Mutating an antibody Fv against a Leptospira DUF3293 protein

The target is a DUF3293 domain-containing protein from Leptospira ognonensis, possibly a single domain of it: MADIKSYYLATNYKVAVFTLPIRIGQIHPELEALLLSYGHTQWCYLTSWNPRSQWQELETNQSRNKELLSMIEETPSYKVFPGVGESPDGDWSEESFLILGMDEKAGYRLAVKFEQNAFVCGEKGSVAKLVMTELS

The starting Fv, numbered sequentially along each chain, is: VH: QVQLQQSGAELVKPGASVKLSCKASGYNVKYGNIQWVKQRPGQGLEWIGEIDFKKGKTNYNQKFKGKATLTVDTSSSTAYMQLSSLTSEDSAVYYCANQMKDRIYWGQGTTLTVSS VL: DVVMTQTPLSLPVSLGDQASISCRSSQSLLSSNGNNYLHWYLQKPGQSPKLLIYKGSNRKSGVPDRFSGSGSGTDFTLKISRVEAEDLGVYFCSQVLKRPLTFGGGTKLEIK

A model of the two together, with the target as the first chain:
Amino acid sequence: MADIKSYYLATNYKVAVFTLPIRIGQIHPELEALLLSYGHTQWCYLTSWNPRSQWQELETNQSRNKELLSMIEETPSYKVFPGVGESPDGDWSEESFLILGMDEKAGYRLAVKFEQNAFVCGEKGSVAKLVMTELS
Amino acid sequence: QVQLQQSGAELVKPGASVKLSCKASGYNVKYGNIQWVKQRPGQGLEWIGEIDFKKGKTNYNQKFKGKATLTVDTSSSTAYMQLSSLTSEDSAVYYCANQMKDRIYWGQGTTLTVSS
Amino acid sequence: DVVMTQTPLSLPVSLGDQASISCRSSQSLLSSNGNNYLHWYLQKPGQSPKLLIYKGSNRKSGVPDRFSGSGSGTDFTLKISRVEAEDLGVYFCSQVLKRPLTFGGGTKLEIK
Repeated sequence: MADIKSYYLATNYKVAVFTLPIRIGQIHPELEALLLSYGHTQWCYLTSWNPRSQWQELETNQSRNKELLSMIEETPSYKVFPGVGESPDGDWSEESFLILGMDEKAGYRLAVKFEQNAFVCGEKGSVAKLVMTELS
Repeated sequence: QVQLQQSGAELVKPGASVKLSCKASGYNVKYGNIQWVKQRPGQGLEWIGEIDFKKGKTNYNQKFKGKATLTVDTSSSTAYMQLSSLTSEDSAVYYCANQMKDRIYWGQGTTLTVSS
Repeated sequence: DVVMTQTPLSLPVSLGDQASISCRSSQSLLSSNGNNYLHWYLQKPGQSPKLLIYKGSNRKSGVPDRFSGSGSGTDFTLKISRVEAEDLGVYFCSQVLKRPLTFGGGTKLEIK
């Protein structure tokens, strides 16, 4: 079934400081090294763009991500890196954040707050996994 | 993948109203929204507005406020557009389209002819 | 509203010719993130519009490489390097930066 879940599974989760995107179902060597260097074992990849997968004007999406970033920064131990989630051919893209130190439960709460159908997370030494929210 | 089936061609008299339908299949109605677009013969496209399938929230092009009314029936996965006080200027092909994030899936169009 | 002006309105060609279509916007479509929020569509006779080029210059998957988009800000161009019969139809640009979504008036690509 070609639905919203398959869309997320095919996405390239790019991070500005990485040479290759994060891919669901894979371990990412640059991410592993980054986790080690900051002393973190857990991470999330989040956006607040396009709530419920509904297109929004760019200005609205950017304002929403400013709010998301502000909330992430309320936890000083998190380390945040800018990213972009992109479809394989690039016709869909969303500005996003990689957050080191954030566990799956914290990521889920933020994804639901910003009405996101899914987010990506993982632990050091494990593959990246897709988490679908109850909104979907 | 999303499939949109629009209602058949309409021939109506000036001053009447018409209600056009757009049935979604292969699509969970809580994703994205439905866009409506007008295309007159030999002319470009005009965005009429959009409707959130789940909440029924609408955004209209100001040009079409009072002319078009968008509604949804989530139980039948069908979006509707009512056009009121029809004139010859309303004769056009009307498209619905499902937009999920940056991706858009078009229906086949419905031809409306307003003739006295 | 963002006004989209498209030229020419009609473009007669022979098969194999290069075709060039211009689209101008009344406001810049280039955002601070470096993207141009402008798309190109082809509408073949009796069909709904199909996306060819997104964000100014990026071909949609499955679109032949003879199609290219260029330009930035307020001025955009769609080029077809060698027109084939399947390319005939009406081309539209569209801005997707702001509501209401607006479109160019269209360019009919047709045989001389």

All structures and outcomes here are predicted by a model, and none comes from an experiment.

Variant 1 is VH D52N with VL L97F/R99H. VH D52 hydrogen-bonds to target Q54, VL L97 rests against target L58, and VL R99 lies on target W55 while forming a salt bridge with E57. The variant underperforms the starting sequence by a wide margin in silico. No reliable pose emerges, so losing the salt bridge and crowding target L58 are only possible explanations.

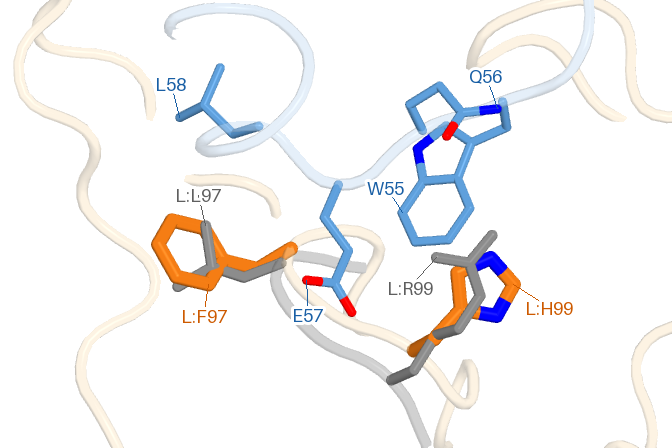
VL R99H and L97F near target W55, E57 and L58, with old side chains gray, new ones orange and target residues blue. Throughout, dashed lines are the polar contacts of just the one model drawn; the text goes by what most predictions agree on, which may be fewer bonds.

Variant 2 is VH K101R/R103K. VH K101 contacts target S53 and W92 and pairs with E94, while VH R103 touches target Y7 and pairs with D91. Predicted binding is essentially unchanged, and the parent sequence stays. Both salt bridges survive, probably because each position keeps its positive charge. VH R101 also reaches target Y8 and N50, and VH K103 trades target Y7 for W92.

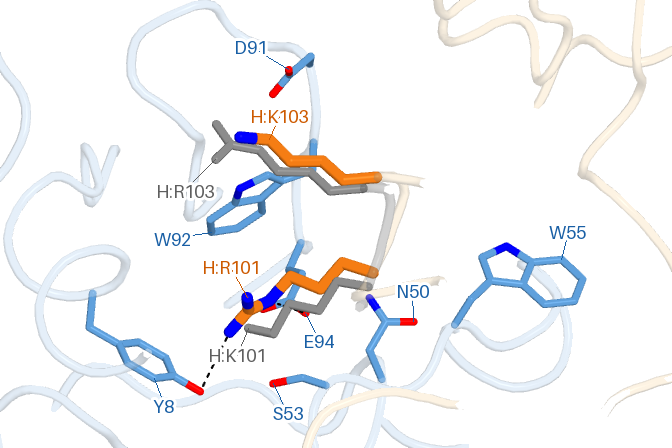
VH K101R and R103K beside target Y8, S53, D91, W92 and E94.

Variant 3 is VL S32D/K98H, at residues that only graze target Q62 and E57, respectively. By the model, it is far less likely to bind, and its pose is uncertain. Both mutations make the binder more negative near acidic target residues, which may matter even where direct contact is light.

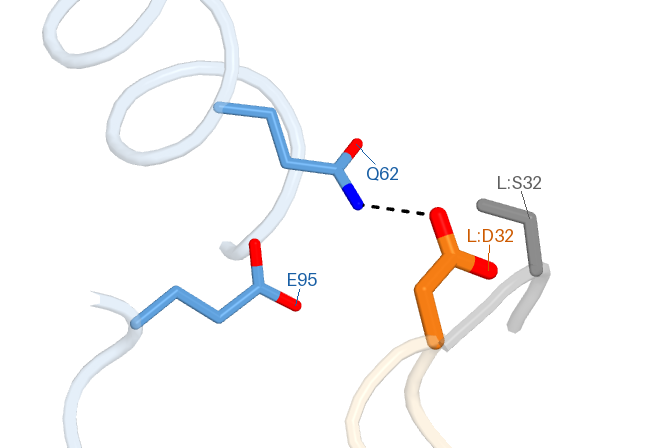
VL S32D near target Q62 and E95.

Variant 4 combines VH Y105L with VL N33G. VH Y105 has no lasting target contact, and VL N33 hydrogen-bonds to target E95. The pair is predicted to boost binding and becomes the parent sequence. VH L105 makes no steady contact either, VL G33 only brushes target E95, and VL Y54 loses a bond to target D91. However, VL V96 and L97 gain backbone hydrogen bonds to target W55 and L58. The benefit may be indirect, through better seating of the loops.

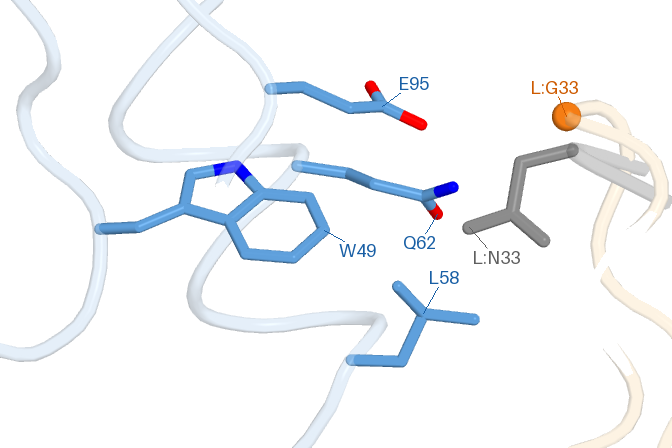
VL N33G with target W49, L58, Q62 and E95.

Variant 5 is VH M100F with VL V96G/L97I. VH M100 touches target I4 and Y7, while VL V96 and L97 make the backbone bonds just described. It outperforms the parent sequence in silico, and all three mutations carry forward. VH F100 extends its contacts to target S53 and W92, and VL I97 keeps the hold on target L58. VL G96 loses the bond to target W55, two salt bridges to D91 disappear, and VL S31 picks up target L58 and E95. A phenyl ring plausibly suits the aromatic surroundings, though its contribution is not isolated.

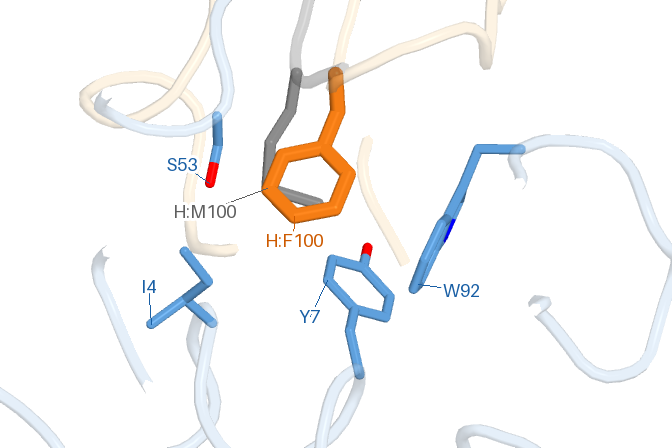
VH M100F among target I4, Y7, S53 and W92.

In variant 6, the mutations are VH D102P and VL S32F. VH D102 sits against target W92 and bonds to the backbone of S93, and VL S32 hydrogen-bonds to target Q62. The model rates this variant more likely to bind, so it becomes the parent sequence. VH P102 now lies against target Y7, and VL F32 covers target Q62 while keeping a backbone bond to it. The backbones of VH I104 and VL G33 gain bonds to target D91 and E95, respectively. Proline may stiffen CDR-H3 in a useful shape while phenylalanine buries more surface.

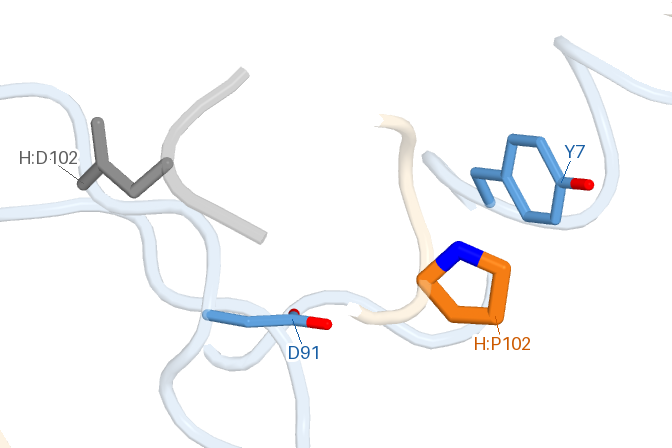
VH D102P near target Y7 and D91.

Variant 7 joins VH F100I to VL F32S/R99L. VH F100 now contacts target Y7, VL F32 holds target Q62, and VL R99 lies on target W55 with hydrogen bonds to W55 and E57. It is predicted to diminish binding sharply. The pose shifts: VH I100 meets target S53, VL S32 scarcely reaches Q62, VL L99 merely touches E57, and VH I104 leaves D91. Shrinking three contact residues together probably removes too much support.

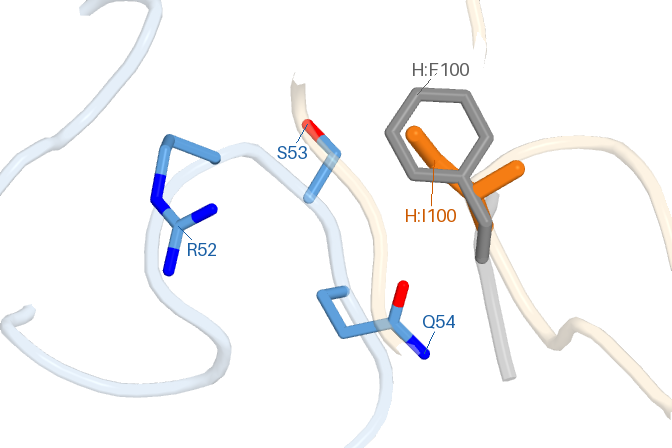
VH F100I with target R52, S53 and Q54.

Variant 8 is VH P102L with VL Y37L. VH P102 leans on target Y7, while VL Y37 contacts target W49 and L58 and hydrogen-bonds to E95. In silico it greatly underperforms, with no dependable pose. Leucine offers neither proline's backbone restraint nor tyrosine's ring and hydroxyl, and either loss could be responsible.

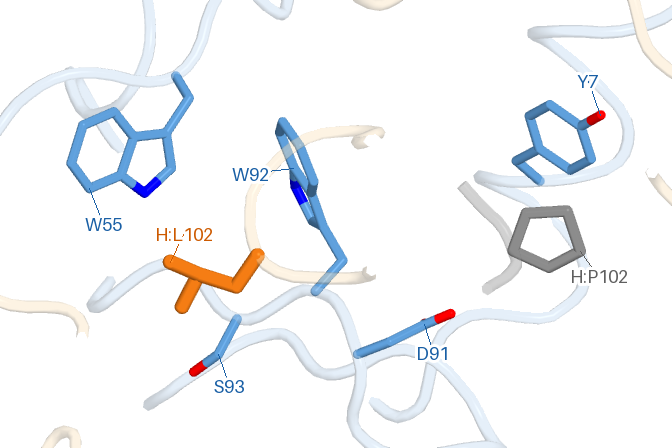
VH P102L near target Y7, D91 and W92.

Variant 9 pairs VH D52R with VL S31A. VH D52 by now hardly touches target Q54, whereas VL S31 contacts target L58 and bonds to E95. Binding is much less likely, by the model, and the complex cannot be placed with confidence. Alanine lacks a hydroxyl to offer target E95, but the bulky, charge-reversing arginine could equally be the cause.

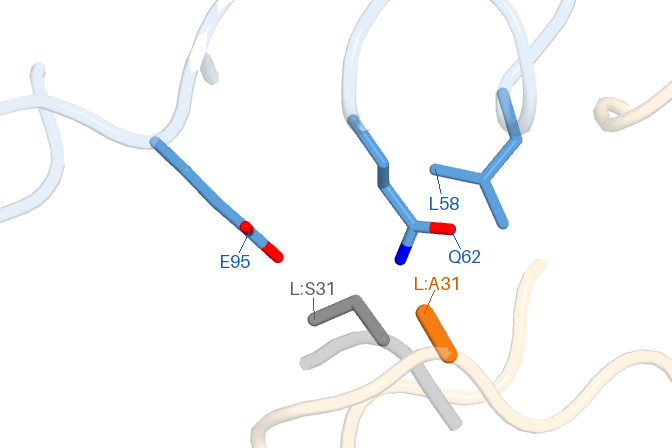
VL S31A beside target L58, Q62 and E95.

Variant 10 is VH K101Y/P102N with VL K60T. Both VH residues contact target Y7, VH K101 also lies along target W92, and VL K60 forms a salt bridge with target D89. These mutations are predicted to diminish binding severely, and they yield no trustworthy pose. Removing two positive charges near an acidic loop may hurt, as may freeing the backbone at VH 102.

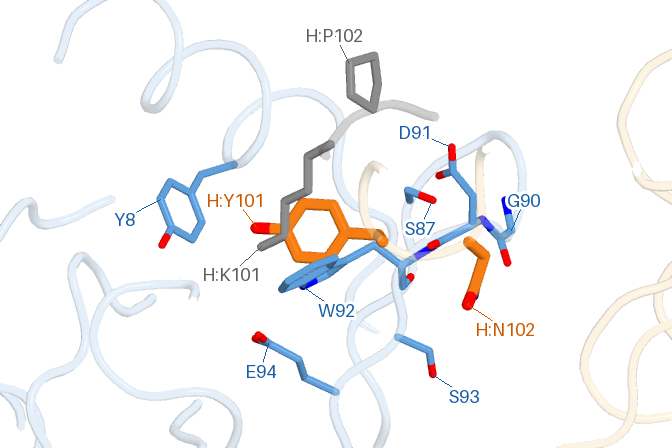
VH K101Y and P102N near target Y8, D91, W92 and E94.

Variant 11, VL F32S/I97L, restores two starting residues. VL F32 and I97 rest on target Q62 and L58, respectively, each with a backbone hydrogen bond. The variant underperforms heavily in silico. VL S32 all but loses target Q62, and VL L97 touches target L58 without the bond. The links from VH I104 to target D91 and VL S31 to target E95 also vanish. At least one of the two replaced residues evidently matters in this background, perhaps by positioning the light-chain loops.

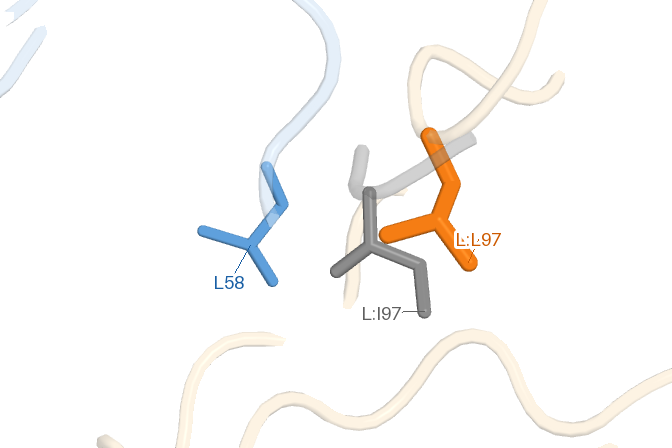
VL I97L next to target L58.

Variant 12 is VH N28D/P102R. VH N28 skims target D3, and VH P102 sits against target Y7. By the model, it is less likely to bind than the parent sequence. VH D28 touches target M1 and VH R102 still meets target Y7, so the contacts do not explain the decline. A looser loop or an acid placed near target D3 might.

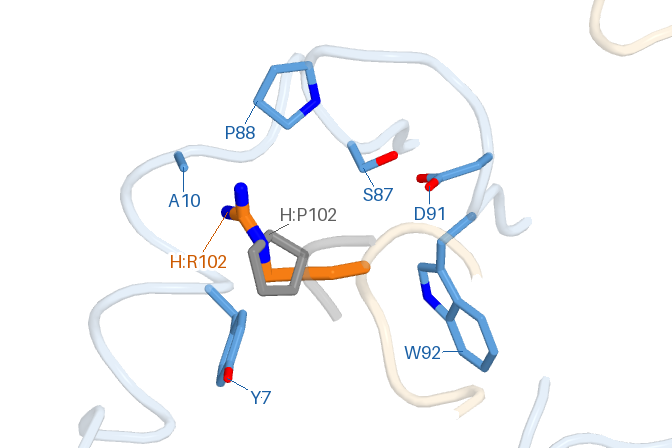
VH P102R with target Y7, D91 and W92.

Variant 13 combines VH I104H with VL F32S/R99P. The old residues hold target D91, Q62 and the W55 to E57 stretch, respectively. It is predicted to diminish binding greatly. The Fv adopts a different pose, with VH H104 on target W55 and neither VL position in steady contact. Proline has no backbone NH to donate, which may contribute, but three anchors change at once.

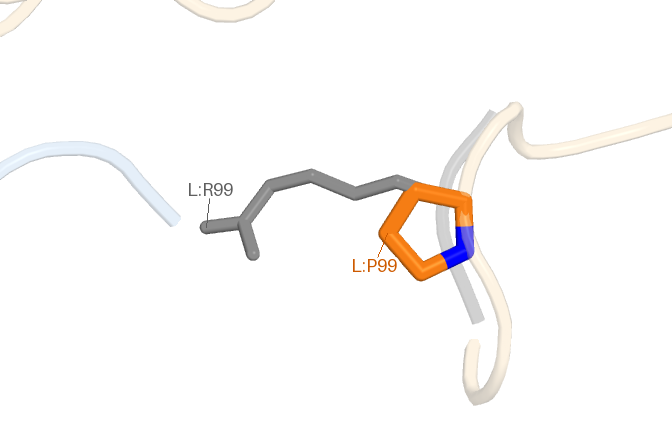
VL R99P, with no target residue near enough to be drawn.

Variant 14 is VH I104M with VL S31D/G96V. VH I104 contacts target D91, VL S31 touches target L58 and bonds to E95, and VL G96 just brushes target W55. In silico, this variant underperforms by a long way. VL V96 regains its bond to target W55, but the pose moves, VH M104 loses steady contact, and VL F32 leaves target Q62. VL D31 puts a negative charge near target E95, so repulsion is a likely contributor.

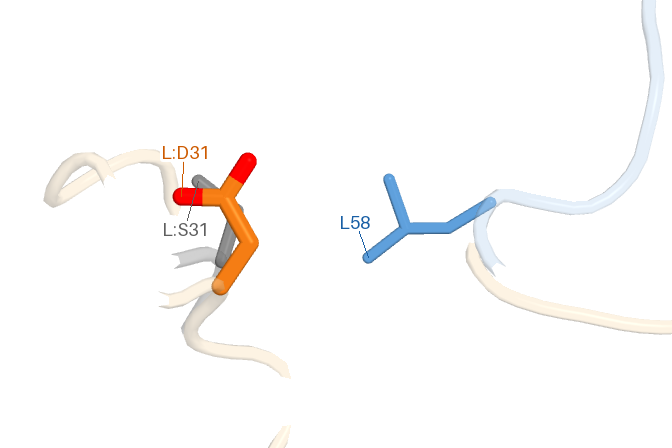
VL S31D beside target L58.

Variant 15, VL G96A/I97Y, alters the glycine beside target W55 and the isoleucine on target L58. The model finds it far less likely to bind and settles on no clear pose. As with phenylalanine in variant 1, an aromatic ring at VL 97 may be too large, although neither was tested alone.

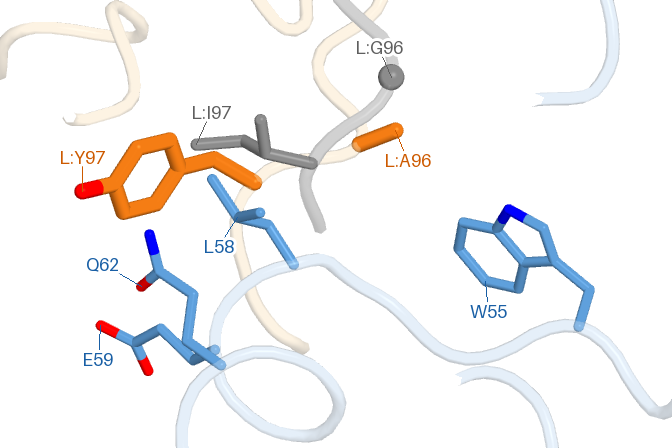
VL I97Y and G96A near target W55, L58, E59 and Q62.

Variant 16 is VH Y27H with VL R99H. VH Y27 grazes target Y7, and VL R99 engages target W55 and E57. The pair underperforms the parent sequence in silico. VH H27 touches target D3. VL H99 keeps the contact with target W55 and the bond to E57 but loses the bond to W55's backbone, perhaps because histidine has less reach. VH P102 also moves from target Y7 to W92, and VH I104 lets go of target D91.

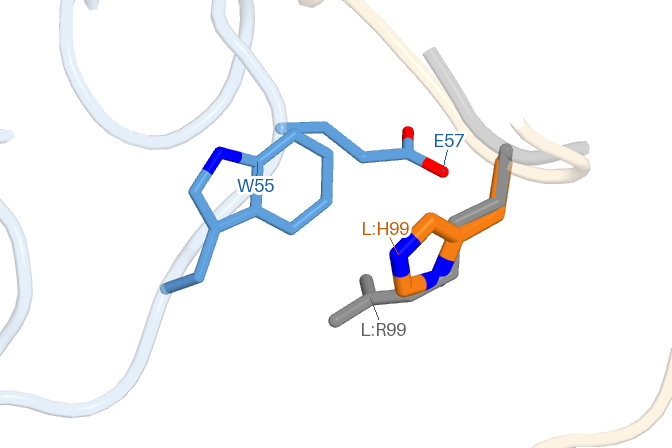
VL R99H with target W55 and E57.

Variant 17 is VH Y31W/I104V. VH Y31 lies on target I4, and VH I104 contacts target D91 and bonds to it through the backbone. It performs about as well as the parent sequence in silico and is not carried forward. VH W31 keeps target I4 and adds N117, while VH V104 preserves both interactions with target D91. Valine, branched at the beta carbon like isoleucine, may maintain the loop shape where histidine and methionine might not.

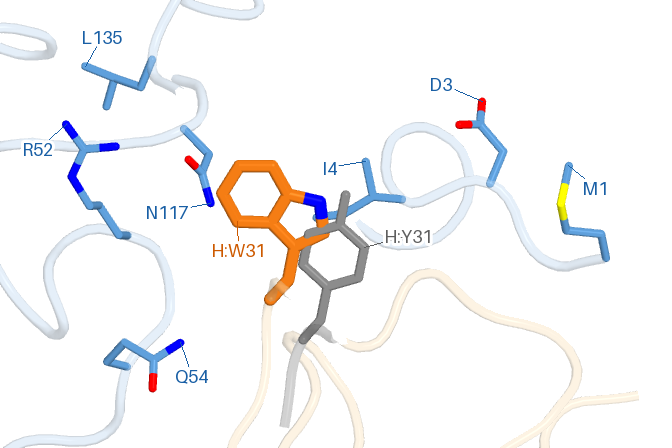
VH Y31W near target I4, R52, Q54 and N117.

The best design overall is variant 6, carrying VH M100F/D102P/Y105L and VL S32F/N33G/V96G/L97I. By the model, it is far more likely to bind than the starting Fv, and its interface is predicted with confidence.

Its sequence is: VH: QVQLQQSGAELVKPGASVKLSCKASGYNVKYGNIQWVKQRPGQGLEWIGEIDFKKGKTNYNQKFKGKATLTVDTSSSTAYMQLSSLTSEDSAVYYCANQFKPRILWGQGTTLTVSS VL: DVVMTQTPLSLPVSLGDQASISCRSSQSLLSFGGNNYLHWYLQKPGQSPKLLIYKGSNRKSGVPDRFSGSGSGTDFTLKISRVEAEDLGVYFCSQGIKRPLTFGGGTKLEIK

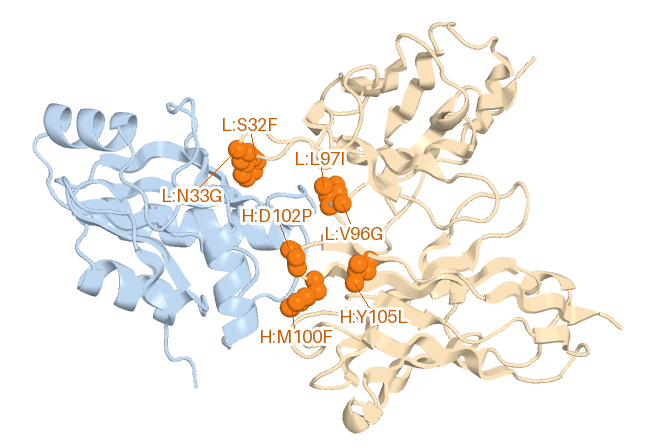
The final complex, with the target pale blue, the binder pale orange and side chains that differ from the start as orange spheres.

The predictions favor a binder that covers the target's exposed hydrophobic residues and offers hydrogen-bond donors or positive charges to its acids. Because mutations always came in groups, preferences at single positions remain inferences. In VH, they favor an aromatic at 31 against target I4, phenylalanine at 100 and proline at 102 against target Y7, a long basic residue at 101 along target W92, and isoleucine or valine at 104 beside target D91.

In VL, they favor phenylalanine at 32 over target Q62, isoleucine at 97 on target L58, and arginine at 99 with leucine at 101 on target W55. Target E95 takes hydrogen bonds from VL S31, N35, Y37 and the backbone of G33, while VL K55 and K60 pair with target E86 and D89. The predictions argue against acids at VL 31 or 32, aromatic rings at VL 97, replacing VH P102 or VL R99, and returning VL 32 to serine.